Engineer: Which surface does this nanobody cover?

Analyst: Mostly loops and neighbouring strands of an Actinomycetes NUDIX domain-containing protein. Every structure and binding outcome here is computed, not measured.

Engineer: The target is: MTEPTRRVASYGVCVSDGALLMVVVTDPTDGQETRTLPGGGVDPLEDPVDTVIREVAEETGRTAQVVRLLGVDSRVIPAHDAVRGVPHQNIGIFYEVSLTDSDRDLRAEASGDTRKPSWIPLDQVTSLRRSGLVDVGRRLLETRPATGHFPDPPCPGDNPLIRH

The starting binder is: EVQLVESGGGVVQPGGSLRLSCAASGFLFSDVLTSWVRQAPGKGPEWVSYIEPDDGSTRYADSVKGRFTISRDNSKNTLYLQMNSLRPEDTALYYCAKPYHDGDDGEVILSSQGTLVTVSS

Folding the sequences together gives this model.
Amino acid sequence: MTEPTRRVASYGVCVSDGALLMVVVTDPTDGQETRTLPGGGVDPLEDPVDTVIREVAEETGRTAQVVRLLGVDSRVIPAHDAVRGVPHQNIGIFYEVSLTDSDRDLRAEASGDTRKPSWIPLDQVTSLRRSGLVDVGRRLLETRPATGHFPDPPCPGDNPLIRH
Amino acid sequence: EVQLVESGGGVVQPGGSLRLSCAASGFLFSDVLTSWVRQAPGKGPEWVSYIEPDDGSTRYADSVKGRFTISRDNSKNTLYLQMNSLRPEDTALYYCAKPYHDGDDGEVILSSQGTLVTVSS
Repeated sequence: MTEPTRRVASYGVCVSDGALLMVVVTDPTDGQETRTLPGGGVDPLEDPVDTVIREVAEETGRTAQVVRLLGVDSRVIPAHDAVRGVPHQNIGIFYEVSLTDSDRDLRAEASGDTRKPSWIPLDQVTSLRRSGLVDVGRRLLETRPATGHFPDPPCPGDNPLIRH
Repeated sequence: EVQLVESGGGVVQPGGSLRLSCAASGFLFSDVLTSWVRQAPGKGPEWVSYIEPDDGSTRYADSVKGRFTISRDNSKNTLYLQMNSLRPEDTALYYCAKPYHDGDDGEVILSSQGTLVTVSS
């Protein structure tokens, strides 16, 4: 038996003028799009704070600073839903971020402008096809739990990681 | 449109063999890991096997090692499962699967309807 797989990622929660900074993840095999938070996997030997700053720059073209740690979310996919047949864990580290380069337009890096960064009014977020990460990040920002733990909502039946 | 269509299921005696096929379309089949999953009547799903796209390396659940062989043909966009020495406990709905990305984590699968395999005297 092989051991469970694990990933560590950092995500940025950035709210400005009542809108949430969001990006699109495009499934590289079929082009299906899902909105999510800017962020991504922590590179080898990288500090998670540096990860979120790097990912915001890459995905939105903007310079961010970390305002605070919001929390840590652990999502476990059982073996039968995992591509390699072992349980898979994503450990997500959520930061509140602010942009320090005022008045710049959003754009992804020139060679990879596939992330479609945008400001989405907060009252429109719940109507989007979106990653569950968006809801976790928003709840952490809204409730600011002392432990940094947000109690998991029930997973949707069709895809446990996608919300509508 | 993404499609994964399984075929080759049926009724077979214990000790027999079957070959399952999964025809893929609407995605870059040659670039993705693909896998087989099965669900026996009244049981939860069980992962069976996967094959890596780049080097063709394979992994199998212990319950099928030495009896089942996964393979792929990129020219036909088709995944295969050769099942030998079948046993009654191999009775299940078999379906193929591909990765699905959620927040840039590509470890979750997306699967389809499946093909039924029944092993009985």

Numbering is sequential along each chain, not an antibody scheme. Substituted residues are the binder's, and the partners they touch are the target's.

In the CDR3 loop, D102 touches L161, while I109 touches D81 and V83. Does D102I+I109L favour binding or disfavour it?

Analyst: It favours predicted binding, becoming the running best. I102 reaches V25, L161 and I162, and L109 adds A82. Isoleucine probably suits that hydrophobic patch better than a carboxylate, though either substitution could contribute.

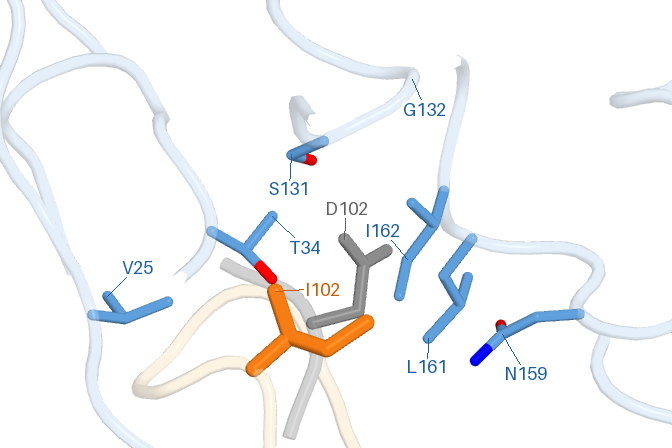
D102I beside target V25, L161 and I162, with the old side chain gray, the new orange and the target blue. Throughout, dashed lines are the polar contacts of just the one model drawn; the text counts only contacts that most of the models share.

Engineer: L33, ending CDR1, touches R84. CDR3's Y100 contacts D27, Q32 and I162 and hydrogen-bonds to target T34 and R129. Will L33P+Y100V strengthen engagement?

Analyst: No, it is predicted to be far weaker. No reliable pose emerges, so contacts cannot explain why.

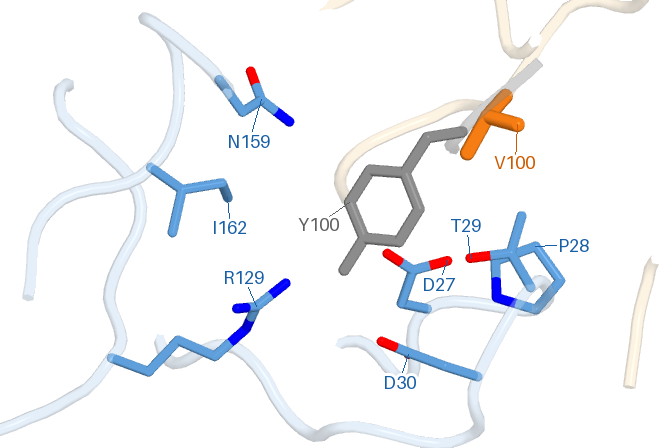
Y100V beside target D27, R129 and I162.

Engineer: In CDR3, E107 touches V83, and V108 touches D81, P160 and L161. Does E107Q+V108T hurt binding?

Analyst: Yes, predicted binding suffers greatly. Q107 makes a backbone hydrogen bond with V83 and meets H88, but T108 only grazes its neighbours. Losing either the charge or the nonpolar packing may matter.

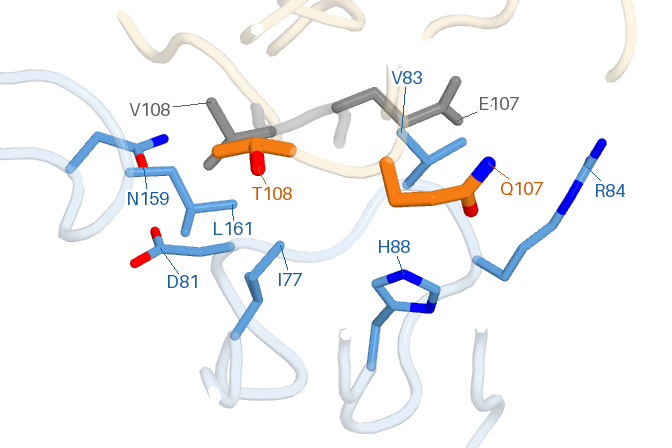
E107Q+V108T beside target V83, H88 and L161.

Engineer: With L33 against R84 and E107 against V83, is L33P+E107Q favourable or unfavourable?

Analyst: Unfavourable, in the prediction. P33 meets V83, Q107 makes only glancing contact, and binder D104 loses its salt bridge to R7. CDR3 may sit less securely.

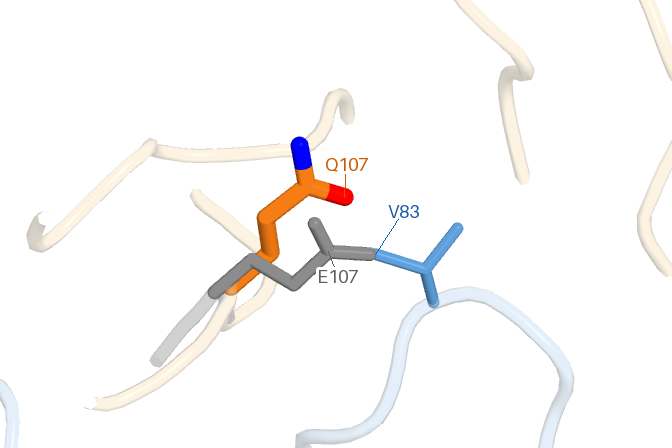
E107Q beside target V83.

Engineer: Binder T34, just past CDR1, has no steady partner, while I102 touches V25, L161 and I162. Does T34S+I102N favour binding or disfavour it?

Analyst: It disfavours predicted binding. S34 still lacks a partner, and N102 keeps only L161, suggesting that an amide fits this hydrophobic patch poorly.

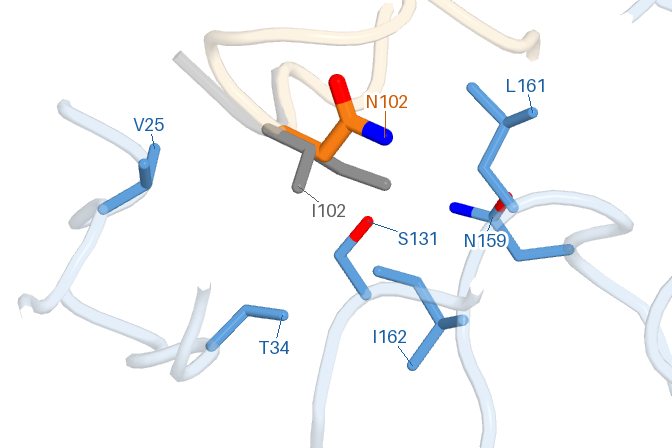
I102N beside target V25, L161 and I162.

Engineer: Y50, bordering CDR2, lies against R84, and I102 occupies that patch. Will Y50Q+I102K make the binder engage more strongly?

Analyst: No, far less strongly, by prediction, with no dependable pose. Burying lysine's charge could be costly, as could losing the tyrosine ring.

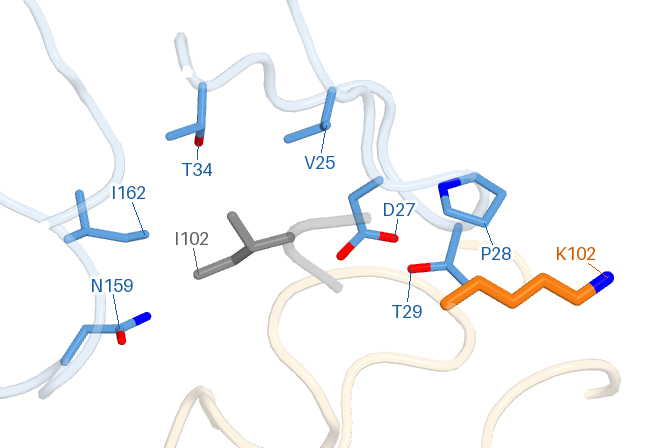
I102K, overlaid on the earlier pose, near target V25, T34 and I162.

Engineer: CDR1's F27 skims T29 and D30. CDR3's D105 hydrogen-bonds to T36 and S131 and touches L133. Does F27I+D105E hurt binding?

Analyst: Yes, modelled binding falls. I27 rests on T29, and E105 keeps S131 and L133 but loses T36. Binder L28 also loses its backbone bond to T29. Those missing hydrogen bonds may explain the decline.

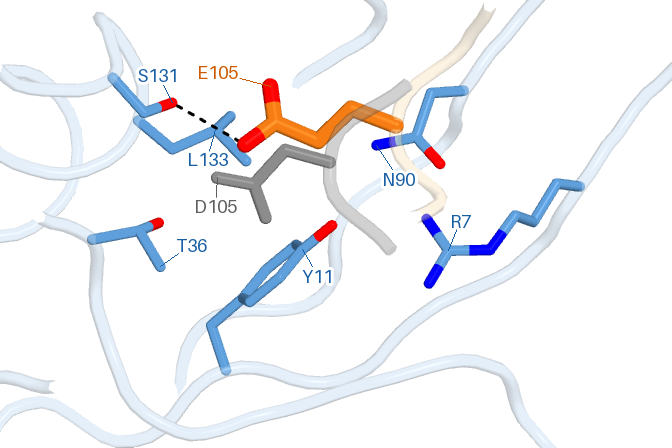
D105E beside target T36, S131 and L133.

Engineer: Y100 contacts target D27, Q32, T34, R129 and I162. Its neighbour H101 touches P28 and makes a backbone hydrogen bond to D27. Is Y100V+H101Y favourable or unfavourable?

Analyst: Favourable, as modelled, and this becomes the running best. V100 hardly reaches the target, while Y101 keeps the D27 bond and lies against T29 and V83. Bridging two target loops may outweigh the lost contacts.

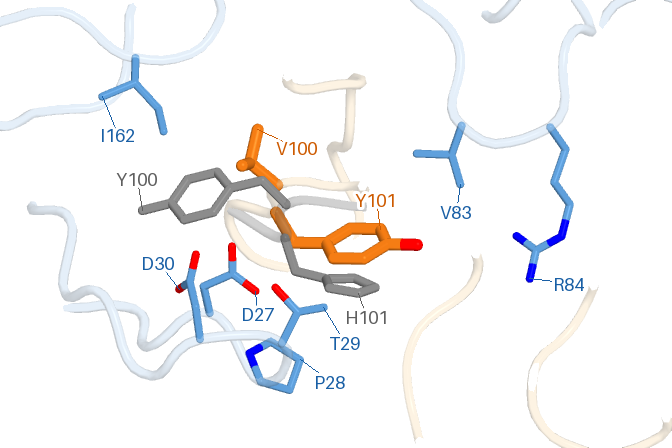
Y100V+H101Y beside target D27, T29 and V83.

Engineer: F27 now touches D30, and L33 touches V83 and R84. Does F27R+L33F favour binding or disfavour it?

Analyst: It strongly disfavours predicted binding. Without a trustworthy pose, neither substitution can be singled out.

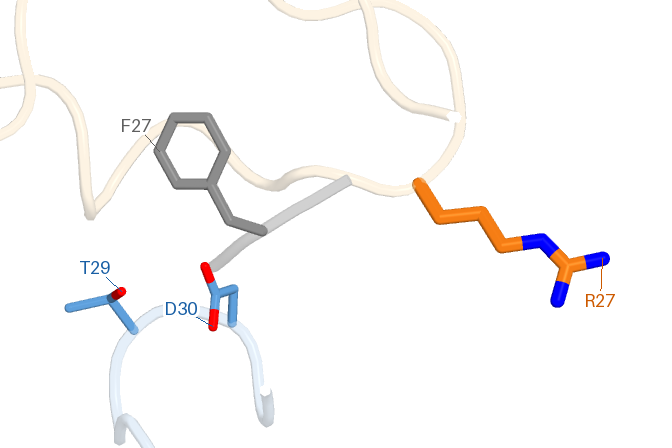
F27R, overlaid on the earlier pose, near target T29 and D30.

Engineer: L33 has those same partners, and CDR3's G106 grazes I77, V83 and L161. Will L33P+G106E strengthen engagement?

Analyst: Yes, it is predicted to, and this design becomes the running best. P33 keeps V83, while E106 meets I77 and H88 and makes a backbone hydrogen bond to R75. Binder S35 and W47 also gain contact with V83. Glutamate plausibly fills space that glycine leaves empty, though proline may contribute.

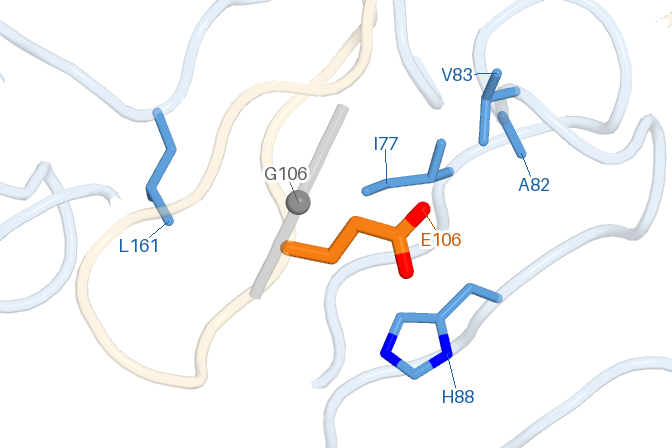
G106E beside target I77, V83 and H88.

Engineer: CDR1's L28 bonds backbone to backbone with T29, and Y50 touches R84. Does L28N+Y50E hurt binding?

Analyst: Yes, severely, in the prediction. N28 keeps that bond and adds one to P28, but E50 scarcely reaches R84, and binder P33, S35 and W47 lose contacts with V83. The ring may support this target loop better than an opposite charge does.

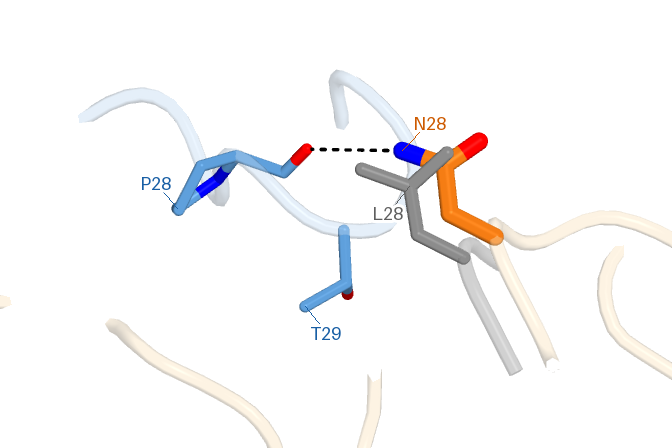
L28N beside target P28 and T29.

Engineer: Framework S35 touches V83, while I102 contacts target V25, T34, S131, L161 and I162. Is S35L+I102N favourable or unfavourable?

Analyst: Very unfavourable, as computed. L35 keeps V83, but the pose shifts and N102 merely brushes D27 and P28. A lost hydrophobic anchor or leucine's added bulk could be responsible.

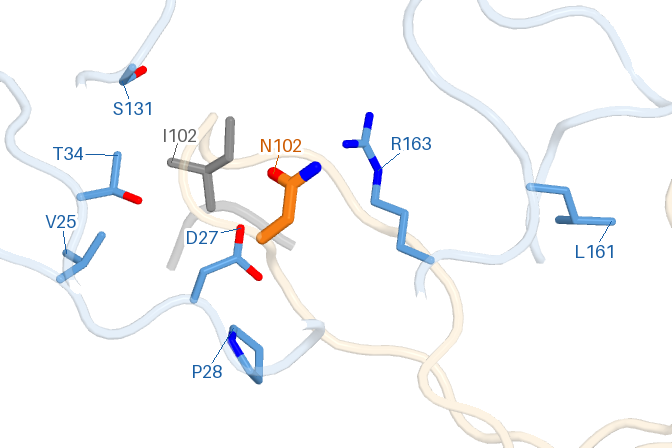
I102N with target V25, D27, P28 and L161.

Engineer: R59, just past CDR2, hydrogen-bonds to R84's backbone. L109 touches D81, A82 and V83. Does R59Y+L109F favour binding or disfavour it?

Analyst: It heavily disfavours modelled binding. F109 keeps its partners and adds H80, but Y59 has no stable contact. The lost bond may matter, or the larger ring may nudge CDR3.

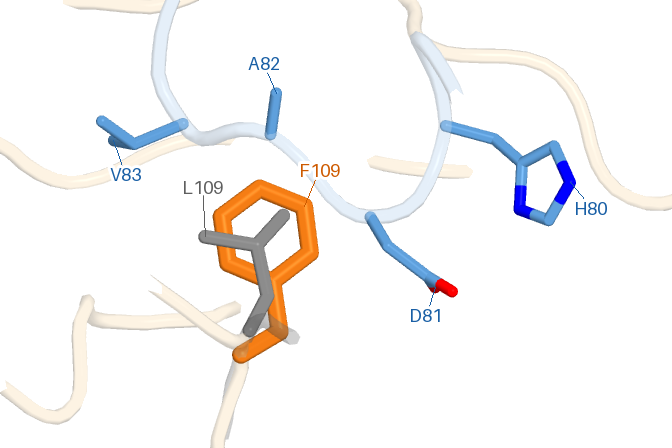
L109F beside target H80, D81, A82 and V83.

Engineer: E107 now forms a salt bridge with R75, touches P160 and hydrogen-bonds to the backbones of L161 and I162. V108 touches D81. Will E107D+V108I make the binder engage more strongly?

Analyst: No, less strongly, by prediction. D107 pairs with R84 instead, and I108 meets I77, N159 and L161. Aspartate may be too short to maintain glutamate's network.

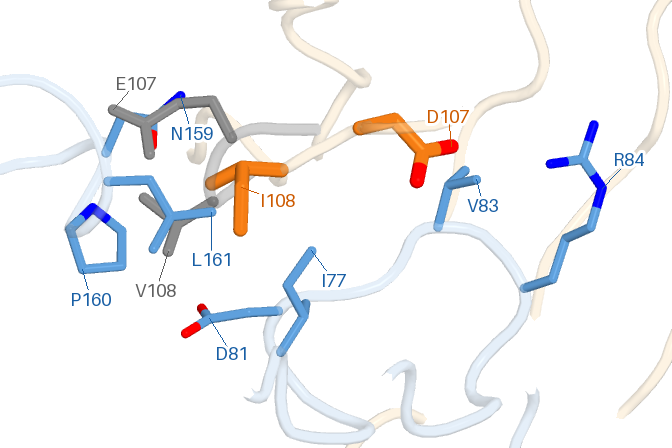
E107D+V108I near target I77, R84 and L161, with the old binder overlaid on the new pose.

Engineer: CDR2's E52 forms a salt bridge with R84, and I102 sits in its hydrophobic patch. Does E52W+I102W hurt binding?

Analyst: Yes, predicted binding drops sharply. W52 touches R84 without the charge pairing. W102 meets S131, L133 and L161 but gives up target V25, T34 and I162, suggesting that shape matters alongside hydrophobicity.

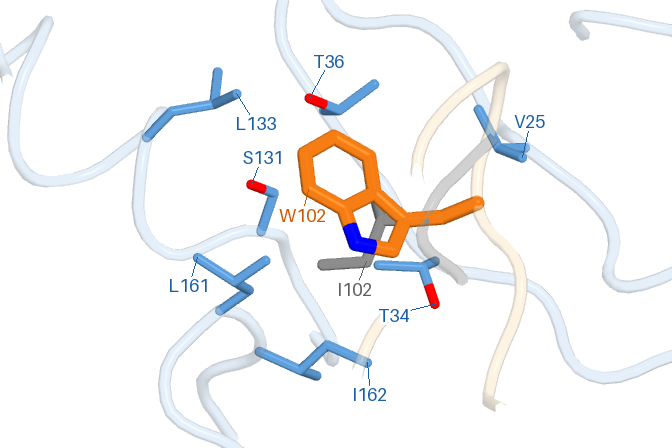
I102W beside target S131, L133 and L161.

Engineer: Binder T34 grazes V83, and R59 bonds to R84's backbone. Is T34L+R59E favourable or unfavourable?

Analyst: Unfavourable, as modelled. L34 still only grazes V83, and E59 has no steady partner, probably because a carboxylate cannot donate arginine's hydrogen bond.

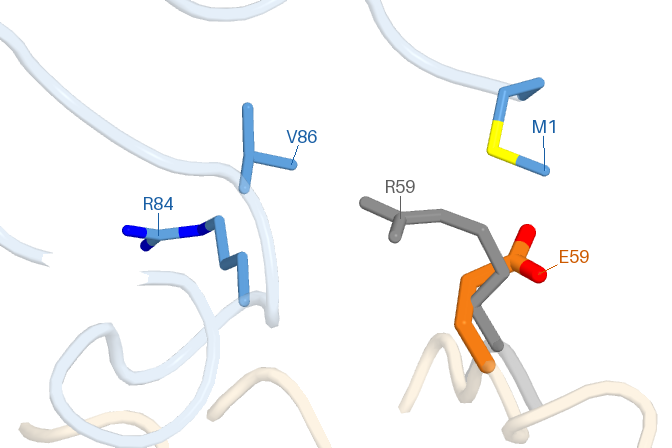
R59E with target M1, R84 and V86.

Engineer: Which design is best overall?

Analyst: The one carrying L33P+Y100V+H101Y+I109L+D102I+G106E, predicted to bind far better than the start, with a confidently modelled interface: EVQLVESGGGVVQPGGSLRLSCAASGFLFSDVPTSWVRQAPGKGPEWVSYIEPDDGSTRYADSVKGRFTISRDNSKNTLYLQMNSLRPEDTALYYCAKPVYIGDDEEVLLSSQGTLVTVSS

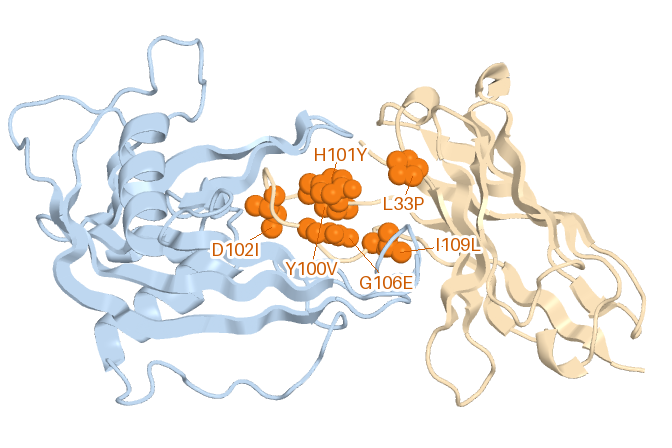
The final complex, with the target pale blue, the binder pale orange and substituted side chains as orange spheres.

Engineer: What does this target want from a binder?

Analyst: The predictions favour a medium-sized hydrophobic side chain at binder 102, against target V25, L161 and I162. They favour tyrosine at 101 beside D27 and T29, glutamate at 106 against I77 and H88, and glutamate at 107 reaching R75. Around the target's D81–R84 loop, they favour compact P33 and S35 with aliphatic L109, while binder Y50, E52 and R59 offer R84 a ring, a negative charge and a hydrogen-bond donor. Binder K98 pairs with D30.

Designs are predicted to fare worse with polar, charged or oversized residues at 102, a neutral or shorter residue at 107, or replacements for those R84 partners. Because the substitutions come in pairs, individual credit remains an inference. Context matters too: L33P and Y100V fare very poorly together in an earlier background, yet both belong to the best design.